How a small helical protein might hold a mixed polar and greasy surface

Suppose we are handed a target surface that is greasy in one place and charged in the next, and asked to cover it with a small protein made of helices. What should each side chain bring? The target is vacuolar protein-sorting protein 36 from Bacillus, perhaps only one domain of it. Everything said here about structures and outcomes is computed: a change in binding is a forecast, not a measurement.

The target sequence is: MGVAWQYFRQYEIVKHEENGFDYMIRYLDGDKLLLTYLTSGNITGVFSSFNIDIPMYCEFDPPNSGVLELVSPIKIIKVCENVIKILKEETNPEFTDSSNEEKWRLWSPDDLSNYKCDTIEDLNNRFIRQLICIQKLSRQGFYFVKNID

The site has three parts. A strand offers Leu33, Leu34, Leu35, Thr36 and Tyr37, mostly nonpolar. Beside it runs a helix whose exposed face mixes positive charge (Arg126, Arg129, Lys136) with Gln130, Ile132, Cys133 and Leu137. At the edge, loops supply Arg9, the acidic pair Asp29 and Asp31 around Gly30, and the aromatic ring of Phe142. A binder must bury the greasy parts without leaving charges unpaired or facing their own kind.

The binder we begin with has 76 residues: QTINIEDSAFFKSFRKFAEENNPDLADVLAELIEKLGDEPTVDEIRAFLQERVEQGSEAADLFLTMFEVFVDEELN

A model of the two together, with the target as the first chain:
């Protein structure tokens, strides 16, 4: 089961014909991010620790109650920059969950086997590369939402 | 390790992304195929893209960034 990130820069709000609410987005220039689920949950957790909640959205069947609050690419760039700096100084940093103030470490002892990495350094470097990819797309003005298939 | 560009899921998705979003990126991809053919090695792709990154190509930089994520997830 994978969670993909949908990225886009251009979109339109499409009214739901049944209700007339503006709660559906049609993506005009995006696609799913090519990243796997390896780090999708970890990336979500890191952004959440910086009080950024990447919205969950489905283009063709959105929630009836949805007001879509897109996260500014500027905020994404800033969090990516901060986290990349931390990871270059420390391979298994500790974060604080902003919602409950619980501390958590990025990597557990099982993650090497689960993600098929030889070392924590390799896993950490893969995570950094994914953050750099997200940052570069955000610098081009892309927004991101989570898309579960 | 070699990659068949025509059969690779990454390159199929990447071509769609490039053609829809970034013509400079599509140009770099076309040049890669012309110079390296349809079955380059991972290292040949890296070298081709890195050379263009050093020449200031932002498109090659994005291409290489996305390619390395693919290598991480699918090949290693």
């Amino acid at each position: 089961m994978g969670v993909a990130w949908q990225y886009f820069r251009q979109y339109e709000i499409v009214k739901h014909e049944e209700n007339g609410f503006d709660y559906m987005i049609r993506y005009l220039d995006g696609d799913k991010l090519l990243l796997t689920y390896l780090t999708s949950g970890n990336i979500t957790g890191v952004f959440s620790s910086f009080n950024i909640d990447i919205p969950m959205y489905c283009e063709f069947d959105p929630p009836n109650s949805g007001v879509l609050e897109l996260v500014s690419p500027i905020k994404i760039i800033k969090v990516c920059e901060n986290v990349i700096k931390i990871l270059k100084e420390e391979t298994n940093p500790e974060f604080t969950d902003s919602s409950n103030e619980e501390k958590w470490r990025l990597w557990s002892p099982d993650d090497l086997s689960n993600y098929k990495c030889d070392t924590i350094e390799d896993l950490n470097n893969r995570f950094i590369r994914q953050l750099i990819c997200i940052q570069k797309l955000s610098r081009q003005g892309f927004y991101f939402v989570k898309n579960i298939d | 390790q070699t990659i068949n560009i025509e059969d690779s899921a990454f390159f199929k998705s990447f071509r769609k992304f490039a053609e829809e979003n970034n013509p400079d990126l599509a140009d770099v991809l076309a040049e890669l195929i012309e110079k390296l053919g349809d079955e380059p090695t991972v290292d040949e792709i890296r070298a081709f893209l890195q050379e263009r990154v050093e020449q200031g190509s932002e498109a090659a930089d994005l291409f290489l960034t996305m390619f390395e994520v693919f290598v991480d997830e699918e090949l290693n």

In its model, two binder helices do the work. On helix 1, Phe17 rests against the target's Tyr7 and Phe142, and Asn21 against Asp29. On helix 4, Asp61 forms a salt bridge with Lys136, Thr65 sits on Ile132, Cys133 and Lys136 and hydrogen-bonds to that lysine, Val69 covers Leu35, Gln130 and Cys133, Asp72 pairs with Arg129, and Glu73 lies along Thr36 and Leu38 with a hydrogen bond to Gln130. This is our first template. Each round changes the template, and a variant takes its place only if it is predicted to bind better.

Begin near the end of helix 4, with Glu74 to Ser. The glutamate makes only slight contact with the target's Thr36. How should this variant be ranked against the template in predicted binding? About level with it, so the template stays. Ser74 has no lasting contact with the target in the model. Probably little changes because there was little contact to lose.

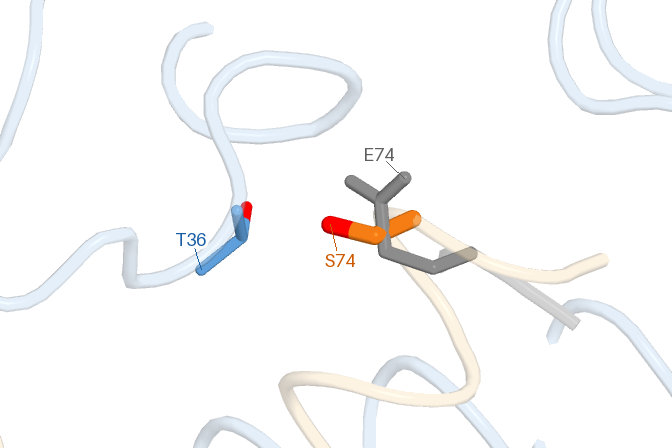
Close-up of the binder's Glu74 to Ser near the target's Thr36, with the old side chain in gray, the new one in orange and the target's residues in blue. Throughout, dashed lines are the polar contacts of just the one model drawn; the description keeps to bonds found in a majority of the models.

Now move to the chain's last residue, with Asn76 to Lys. The asparagine sits in a loop and only grazes the target's Lys116 and Arg126. Could you describe how the lysine is expected to fare? About equally well, and the template is kept. Lys76 comes near Arg126 and Arg129, positive beside positive, which ought to be unfavorable. The contacts don't show why the prediction hardly registers it.

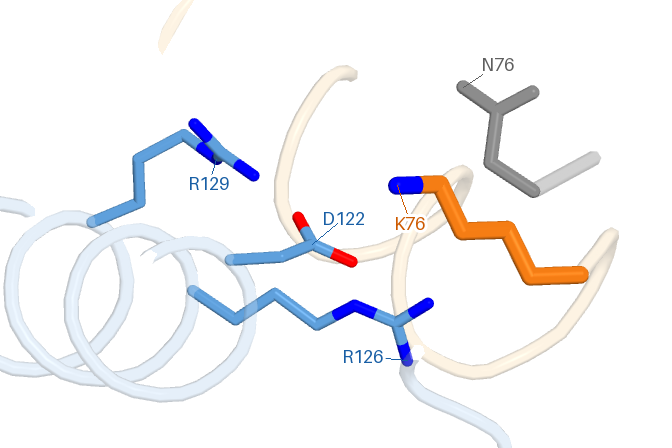
Close-up of the binder's Asn76 to Lys, with the target's Asp122, Arg126 and Arg129.

What about the middle of helix 4? The replacement is Thr65 to Asp. The threonine packs against Ile132, Cys133 and Lys136 and hydrogen-bonds to the lysine. Should we consider the aspartate a downgrade or an upgrade? A downgrade, and a large one by prediction, so the template remains. The model no longer places the binder dependably, so there are no new contacts to read. An acid might have been expected to please Lys136, but a likely difficulty is that its charge also has to sit against nonpolar Ile132 and Cys133.

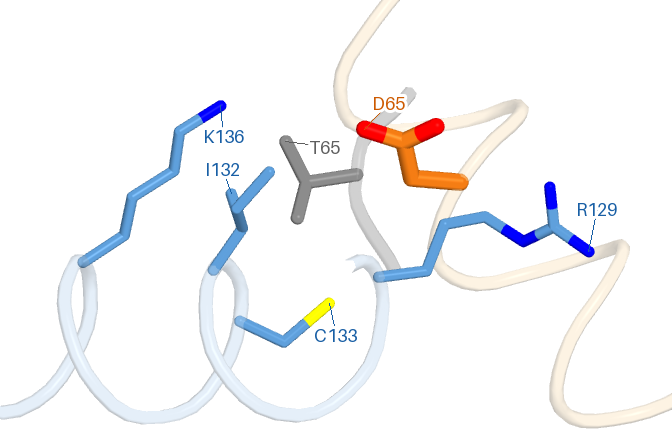
Close-up of the binder's Thr65 to Asp, with the target's Arg129, Ile132, Cys133 and Lys136.

One turn earlier on the same helix, try Asp61 to Glu. The aspartate forms a salt bridge with Lys136, and the glutamate has the same charge on a side chain one carbon longer. Does this replacement favor or disfavor binding? It is predicted to disfavor it strongly, and the template stands. Yet Glu61 keeps the salt bridge and even packs on Lys136, while Leu62 gains contact with Lys136 and Glu68 with Arg129. What disappears is Thr65's packing and hydrogen bond to Lys136. Perhaps the longer acid competes with Thr65 for the lysine, though that seems a small loss for so large a drop.

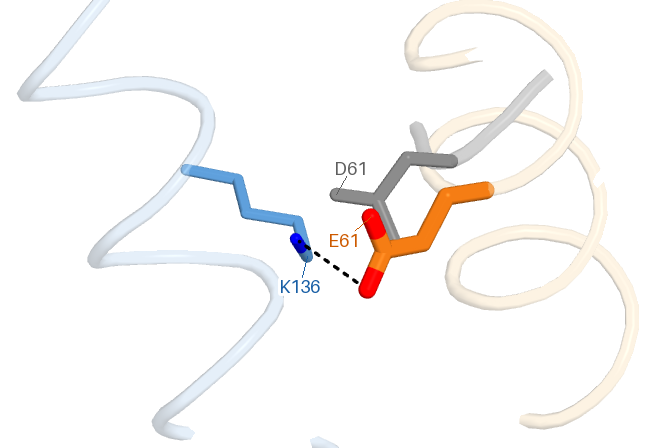
Close-up of the binder's Asp61 to Glu beside the target's Lys136.

Cross to helix 1 for the next round, Asn21 to Tyr. The asparagine packs on Asp29, at the loop edge of the site. Is the tyrosine variant expected to bind more tightly than the template, less tightly, or just as tightly? Just as tightly, as far as the prediction can tell, so the template is unchanged. This is surprising, since Tyr21 packs on Arg9, Asp29, Gly30 and Phe142 and hydrogen-bonds to the backbone of Asp31, while Phe17 gains Leu33. The contacts don't explain why so much new touching earns nothing.

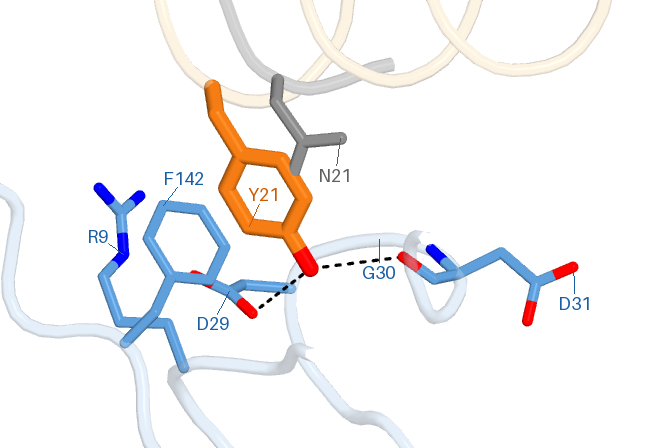
Close-up of the binder's Asn21 to Tyr, with the target's Arg9, Asp29, Gly30, Asp31 and Phe142.

Now three replacements together: Phe10 to Leu, Asp72 to Glu, and Glu73 to Arg. Phe10, on helix 1, has no lasting contact with the target. Asp72 packs on Arg126 and pairs with Arg129, and Glu73 lies on Thr36 and Leu38 and hydrogen-bonds to Gln130. Where should the triple variant rank? Far below the template, by prediction, and it is set aside. No dependable arrangement of the complex emerges. One suspect is Arg73, which puts positive charge in a neighborhood that already holds Arg126 and Arg129, but the three changes can't be separated.

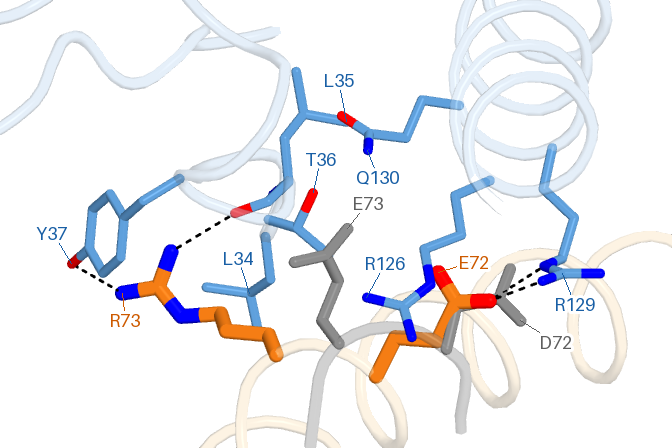
Close-up of the binder's Asp72 to Glu and Glu73 to Arg, with the target's Leu34, Leu35, Thr36, Tyr37, Arg126, Arg129 and Gln130.

Another trio follows: Phe17 to Val, Asn21 to Asp, and Asp61 to Glu. Phe17 rests on Tyr7 and Phe142, Asn21 on Asp29, and Asp61 holds Lys136. How is this variant predicted to fare? Much worse, so the template carries on, and again the model settles on no reliable placement. We have already seen Glu61 do this much harm to the same template alone, so it may be enough to account for the result. What Val17 and Asp21 add remains unknown.

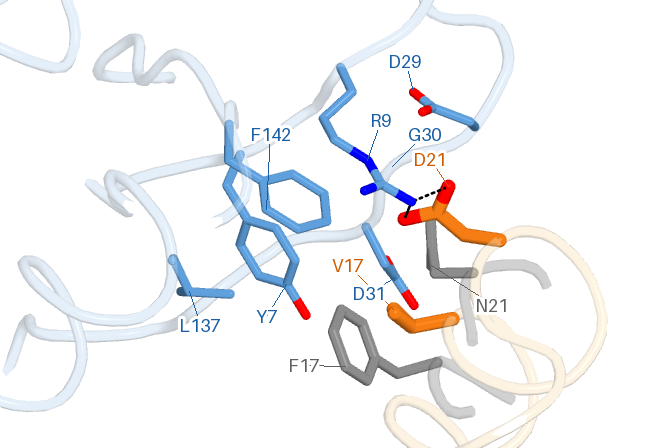
Close-up of the binder's Phe17 to Val and Asn21 to Asp, with the target's Tyr7, Arg9, Asp29, Gly30, Asp31, Leu137 and Phe142.

Consider next Glu20 to Met, Asn21 to Leu, and Glu74 to Gly. Glu20 only brushes Gly30, Asn21 packs on Asp29, and Glu74 has its faint contact with Thr36. Is the combination a downgrade? No, it is predicted to be an upgrade, and it becomes the new template. Met20 now packs on Gly30, and Leu21 on Asp29 and Phe142, with a hydrogen bond from its own backbone to Arg9. Lys16 gains Asp31, and Phe17 gains Leu33. The likely reason is more nonpolar surface beside Phe142. Since Glu74 to Ser changed almost nothing, helix 1 seems the likelier source of the gain, but no variant tests the three apart.

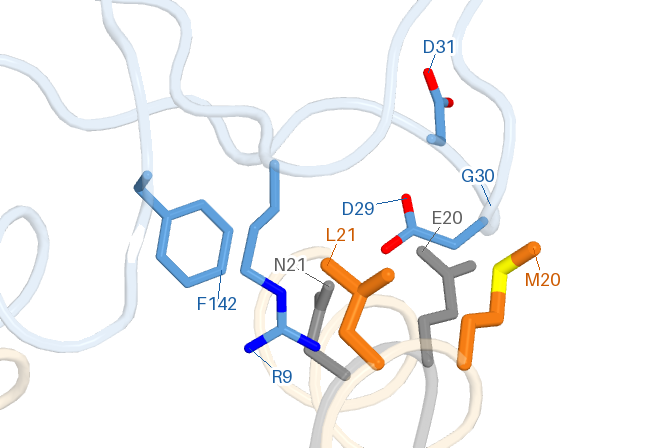
Close-up of the binder's Glu20 to Met and Asn21 to Leu, with the target's Arg9, Asp29, Gly30, Asp31 and Phe142.

On this new template, take a single replacement, Glu73 to Asn. The glutamate packs on Thr36 and Leu38 at the strand's end. Does the asparagine favor or disfavor binding? It is predicted to favor it, and the variant becomes the template. Asn73's side chain hydrogen-bonds to the backbone of Thr36. A neutral amide probably suits this spot because it can pair with the strand's backbone without bringing a charge there. Here one replacement stands alone, so the predicted gain is its own.

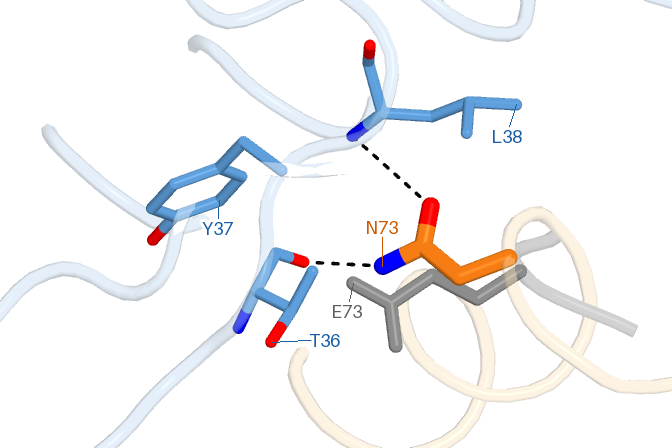
Close-up of the binder's Glu73 to Asn, with the target's Thr36, Tyr37 and Leu38.

What if we alter three residues along helix 4: Met66 to Val, Val69 to Asn, and Asp72 to Glu? In the present template Met66 packs on Leu33 and Leu35, Val69 on Tyr37 and Cys133, and Asp72 on Arg126 while pairing with Arg129. Would this variant bind more tightly or less? Far less tightly, the prediction says, so the template holds. Glu72 actually pairs with both arginines, but Val66 touches only Leu137, and Asn69 keeps only Cys133. The probable cost is the lost nonpolar cover over the strand, though the shares can't be divided.

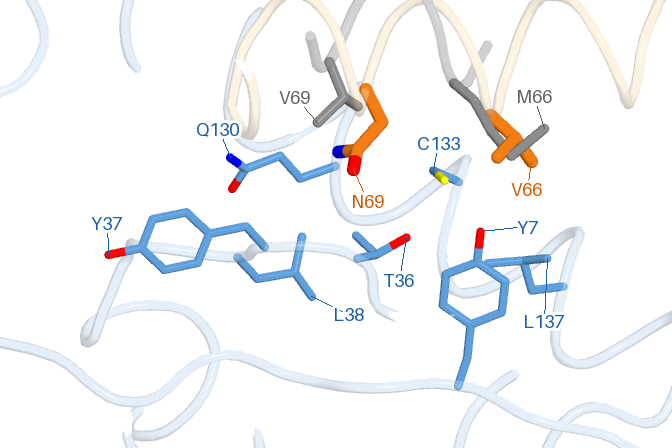
Close-up of the binder's Met66 to Val and Val69 to Asn, with the target's Tyr7, Thr36, Tyr37, Leu38, Gln130, Cys133 and Leu137.

Return to position 21, now with Leu21 to Tyr. The leucine packs on Asp29 and Phe142, and its backbone hydrogen-bonds to Arg9. How does the tyrosine rank against this template? Below it, by prediction, and the leucine stays. Tyr21 packs on Arg9, Asp29 and Phe142 and hydrogen-bonds to Asp29. Phe17 gains Tyr7 and Leu137, and Leu62 gains Lys136, but Met66 loses Leu35. Perhaps the larger, more polar side chain disturbs the packing that leucine allows. Once more, additional contacts don't translate into better predicted binding.

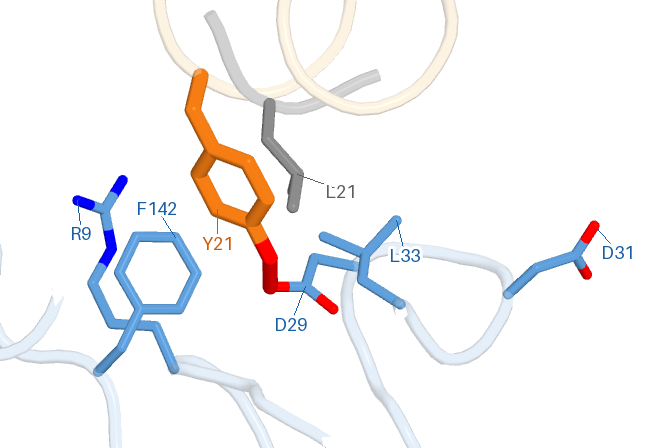
Close-up of the binder's Leu21 to Tyr, with the target's Arg9, Asp29, Asp31, Leu33 and Phe142.

Now try Phe17 to Leu, Thr65 to Val, and Glu68 to Ala at once. Phe17 packs on Leu33 and Phe142, Thr65 has its packing and its hydrogen bond to Lys136, and Glu68 lightly touches Arg129. How would you expect this variant to fare? Worse, according to the prediction, so the template is retained. The binder shifts on the surface. Leu17 keeps Phe142 but not Leu33, and Val65 keeps all its packing but can't make the hydrogen bond. Lys16 also loses its salt bridge with Asp31. Losing aromatic surface and a hydrogen bond would fit the result, without showing which matters more.

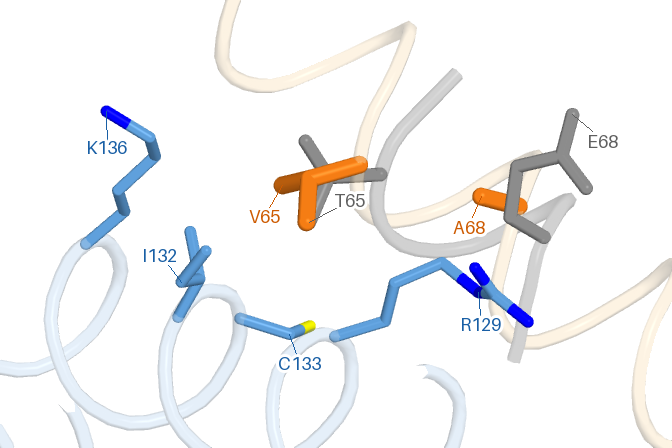
Close-up of the binder's Thr65 to Val and Glu68 to Ala, with the target's Arg129, Ile132, Cys133 and Lys136.

Next come Phe17 to Tyr, Thr65 to Asp, and Val69 to Phe. The old residues cover Leu33 and Phe142, then Ile132, Cys133 and Lys136, then Tyr37 and Cys133. Is this a downgrade or an upgrade? It is predicted to be a severe downgrade, and the template is untouched. No trustworthy arrangement appears. Asp65 did comparable harm by itself on the starting design, so it may explain much of this. Tyr17 and Phe69 can't be judged from such company.

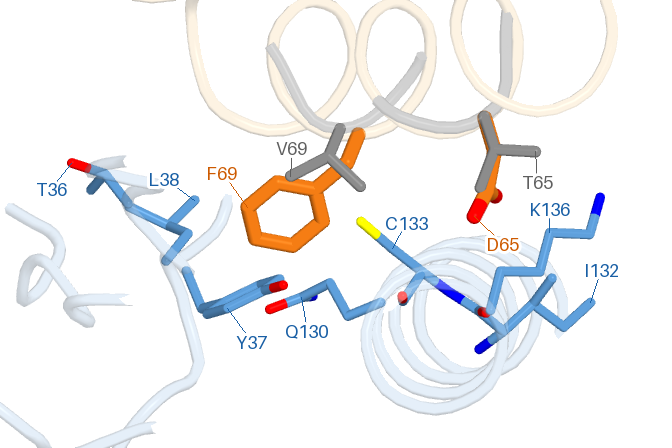
Close-up of the binder's Thr65 to Asp and Val69 to Phe, the variant laid onto the earlier design's pose, with the target's Thr36, Tyr37, Leu38, Gln130, Ile132, Cys133 and Lys136.

What of Phe17 to His, Asp61 to Tyr, and Glu68 to Arg? Phe17 covers Leu33 and Phe142, Asp61 pairs with Lys136, and Glu68 grazes Arg129. Do these replacements favor or disfavor binding? Together they are predicted to disfavor it strongly, and the template stays. The model again finds no firm placement. Acids opposite Lys136 and Arg129 have given way to a neutral ring and a positive charge, a plausible cause, but His17 may contribute too.

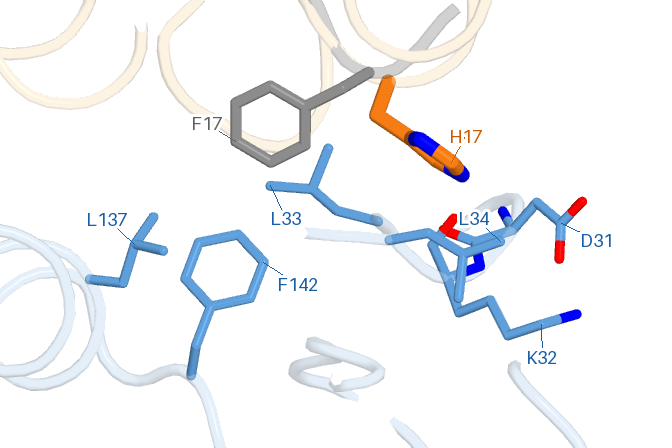
Close-up of the binder's Phe17 to His, the variant laid onto the earlier design's pose, with the target's Asp31, Lys32, Leu33, Leu34, Leu137 and Phe142.

Would Asp61 to Glu be more welcome on the improved template? The aspartate still holds Lys136 in a salt bridge. Does the variant bind more tightly than the template, or less? Much less tightly, by prediction, just as on the starting design, and the aspartate stays. Glu61 keeps the salt bridge, while Phe17 gains Tyr7 and Leu137, and Met20 gains Asp29. Thr65 again loses its hydrogen bond to Lys136, and Met66 loses Leu35. The repeated loss at Thr65 hints that the longer acid upsets the sharing of this lysine, but the contacts still don't account for the size of the drop.

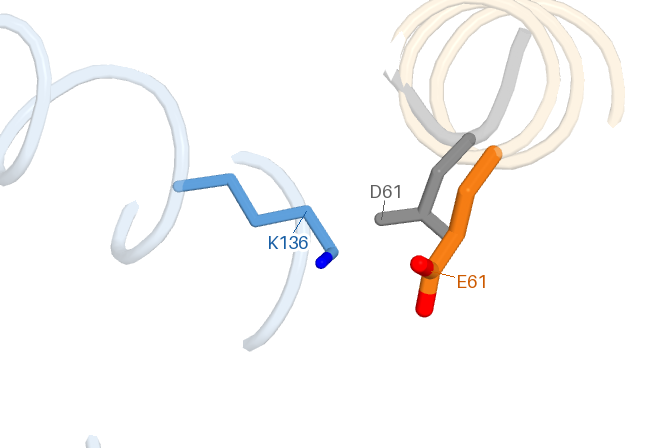
Close-up of the binder's Asp61 to Glu beside the target's Lys136, in the improved design.

Now put that same change in company: Phe17 to Tyr, Asp61 to Glu, and Val69 to Gln. Phe17 rests on Leu33 and Phe142, Asp61 on its lysine partner, and Val69 on Tyr37 and Cys133. Where does the variant rank? Far below the template, the prediction says, so nothing is carried forward. No reliable arrangement results. Glu61 alone has just proved this costly on the same template, so it may be sufficient here, and neither Tyr17 nor Gln69 can be blamed with confidence.

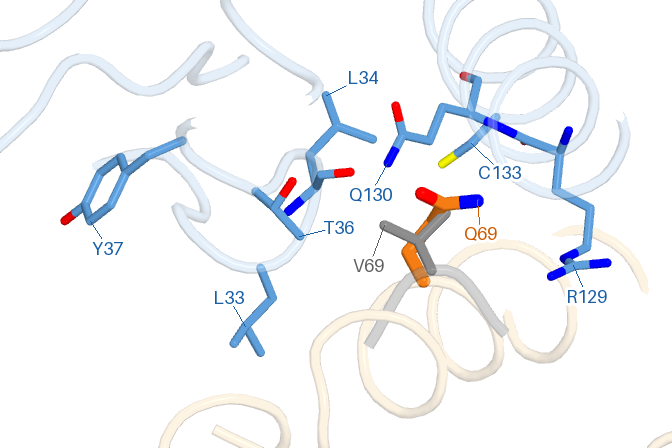
Close-up of the binder's Val69 to Gln, with the target's Leu33, Leu34, Thr36, Tyr37, Arg129, Gln130 and Cys133.

Consider Ser13 to Thr, Phe17 to Gln, and Val69 to Ile. Ser13 barely reaches Leu33 and Leu34, Phe17 packs on Leu33 and Phe142, and Val69 on Tyr37 and Cys133. How does this trio fare? Worse, in the prediction, and the template survives. Thr13 has no lasting contact. Gln17 hydrogen-bonds to Tyr7 but no longer packs on Leu33 or Phe142. Ile69 reaches Arg129, Gln130 and Cys133 but leaves Tyr37, and Thr65 loses Ile132 and Lys136. Trading an aromatic ring for a polar amide on a greasy patch is a likely part of the cost, though not an isolated one.

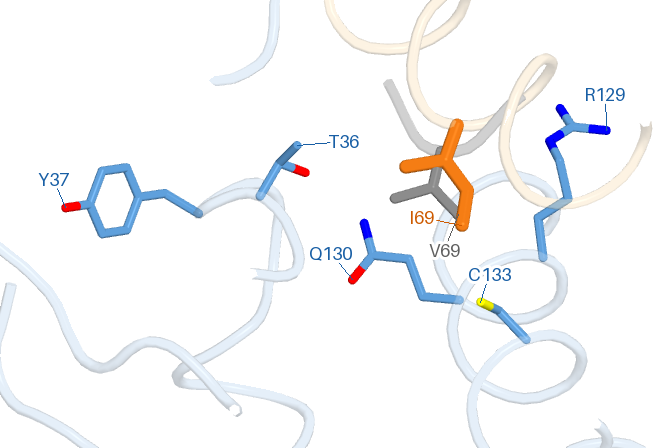
Close-up of the binder's Val69 to Ile, with the target's Thr36, Tyr37, Arg129, Gln130 and Cys133.

And if helix 4 receives bulk, with Thr65 to Trp, Val69 to Tyr, and Asn73 to Val? Thr65 holds Ile132, Cys133 and Lys136, Val69 covers Tyr37 and Cys133, and Asn73 hydrogen-bonds to the backbone of Thr36. Is this variant a downgrade or an upgrade? A large downgrade, by prediction, so the template is kept. The binder settles in a different pose. Trp65 packs on Leu38, Cys117, Leu123, Arg126 and Gln130 and hydrogen-bonds to the backbone of Tyr115, Tyr69 packs on Tyr37 and Leu38, and Val73 holds nothing steadily. Probably the large rings don't fit where threonine and valine sat, but the trio can't be untangled.

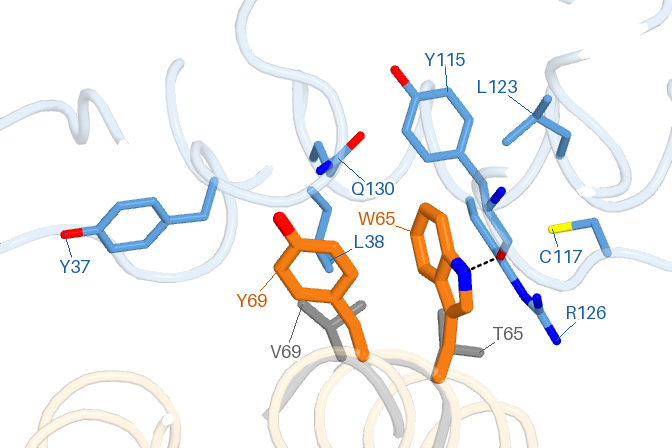
Close-up of the binder's Thr65 to Trp and Val69 to Tyr, the old binder laid onto the new pose, with the target's Tyr37, Leu38, Tyr115, Cys117, Leu123, Arg126 and Gln130.

The best design, then, is the template that Glu73 to Asn produced. It differs from the start by Met20, Leu21, Asn73 and Gly74, and is predicted to bind far better.

Its sequence is: QTINIEDSAFFKSFRKFAEMLNPDLADVLAELIEKLGDEPTVDEIRAFLQERVEQGSEAADLFLTMFEVFVDNGLN

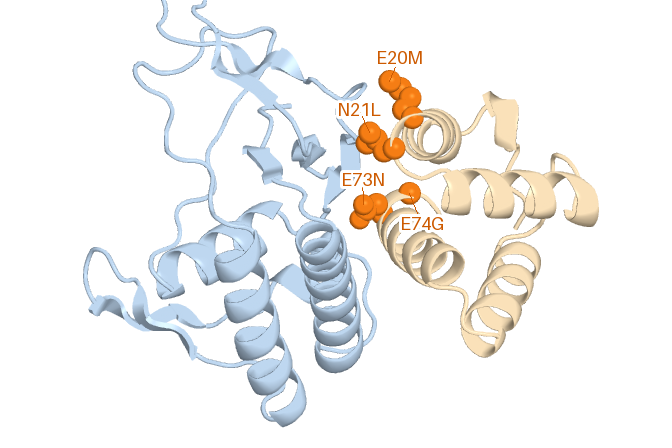
The whole complex, with the target in pale blue, the binder in pale orange and the side chains that differ from the start as orange spheres.

So what does this target want from a binder? On helix 1, the predictions favor nonpolar side chains facing the loop edge. Leucine at position 21 is preferred to tyrosine, and methionine at 20 arrived with it in a better design. Phenylalanine at 17 covers Leu33 and Phe142, and every variant that replaced it scored worse in prediction, though always with other changes alongside.

On helix 4, the clearest advice is to keep Asp61 opposite Lys136: lengthening it to glutamate, alone, is predicted to be very costly on both templates tried. Keep Thr65, small enough to pack on Ile132 and Cys133 and able to hydrogen-bond to Lys136. Aspartate there is strongly disfavored alone, while valine and tryptophan appeared only in poorer combinations. Met66 and Val69 cover the strand and Cys133, and Asp72 answers the arginines. Their replacements also came only in poorer groups, so keeping them is prudent rather than proven. Asn73, which reaches the backbone of Thr36, is favored over glutamate on its own evidence.

What should be avoided? Acid set against the greasy patch at position 65, and, more tentatively, extra positive charge near Arg126 and Arg129 on helix 4, or large rings in place of its small side chains. Be wary, too, of counting contacts: tyrosine at position 21 touched more of the target and was never predicted to gain by it.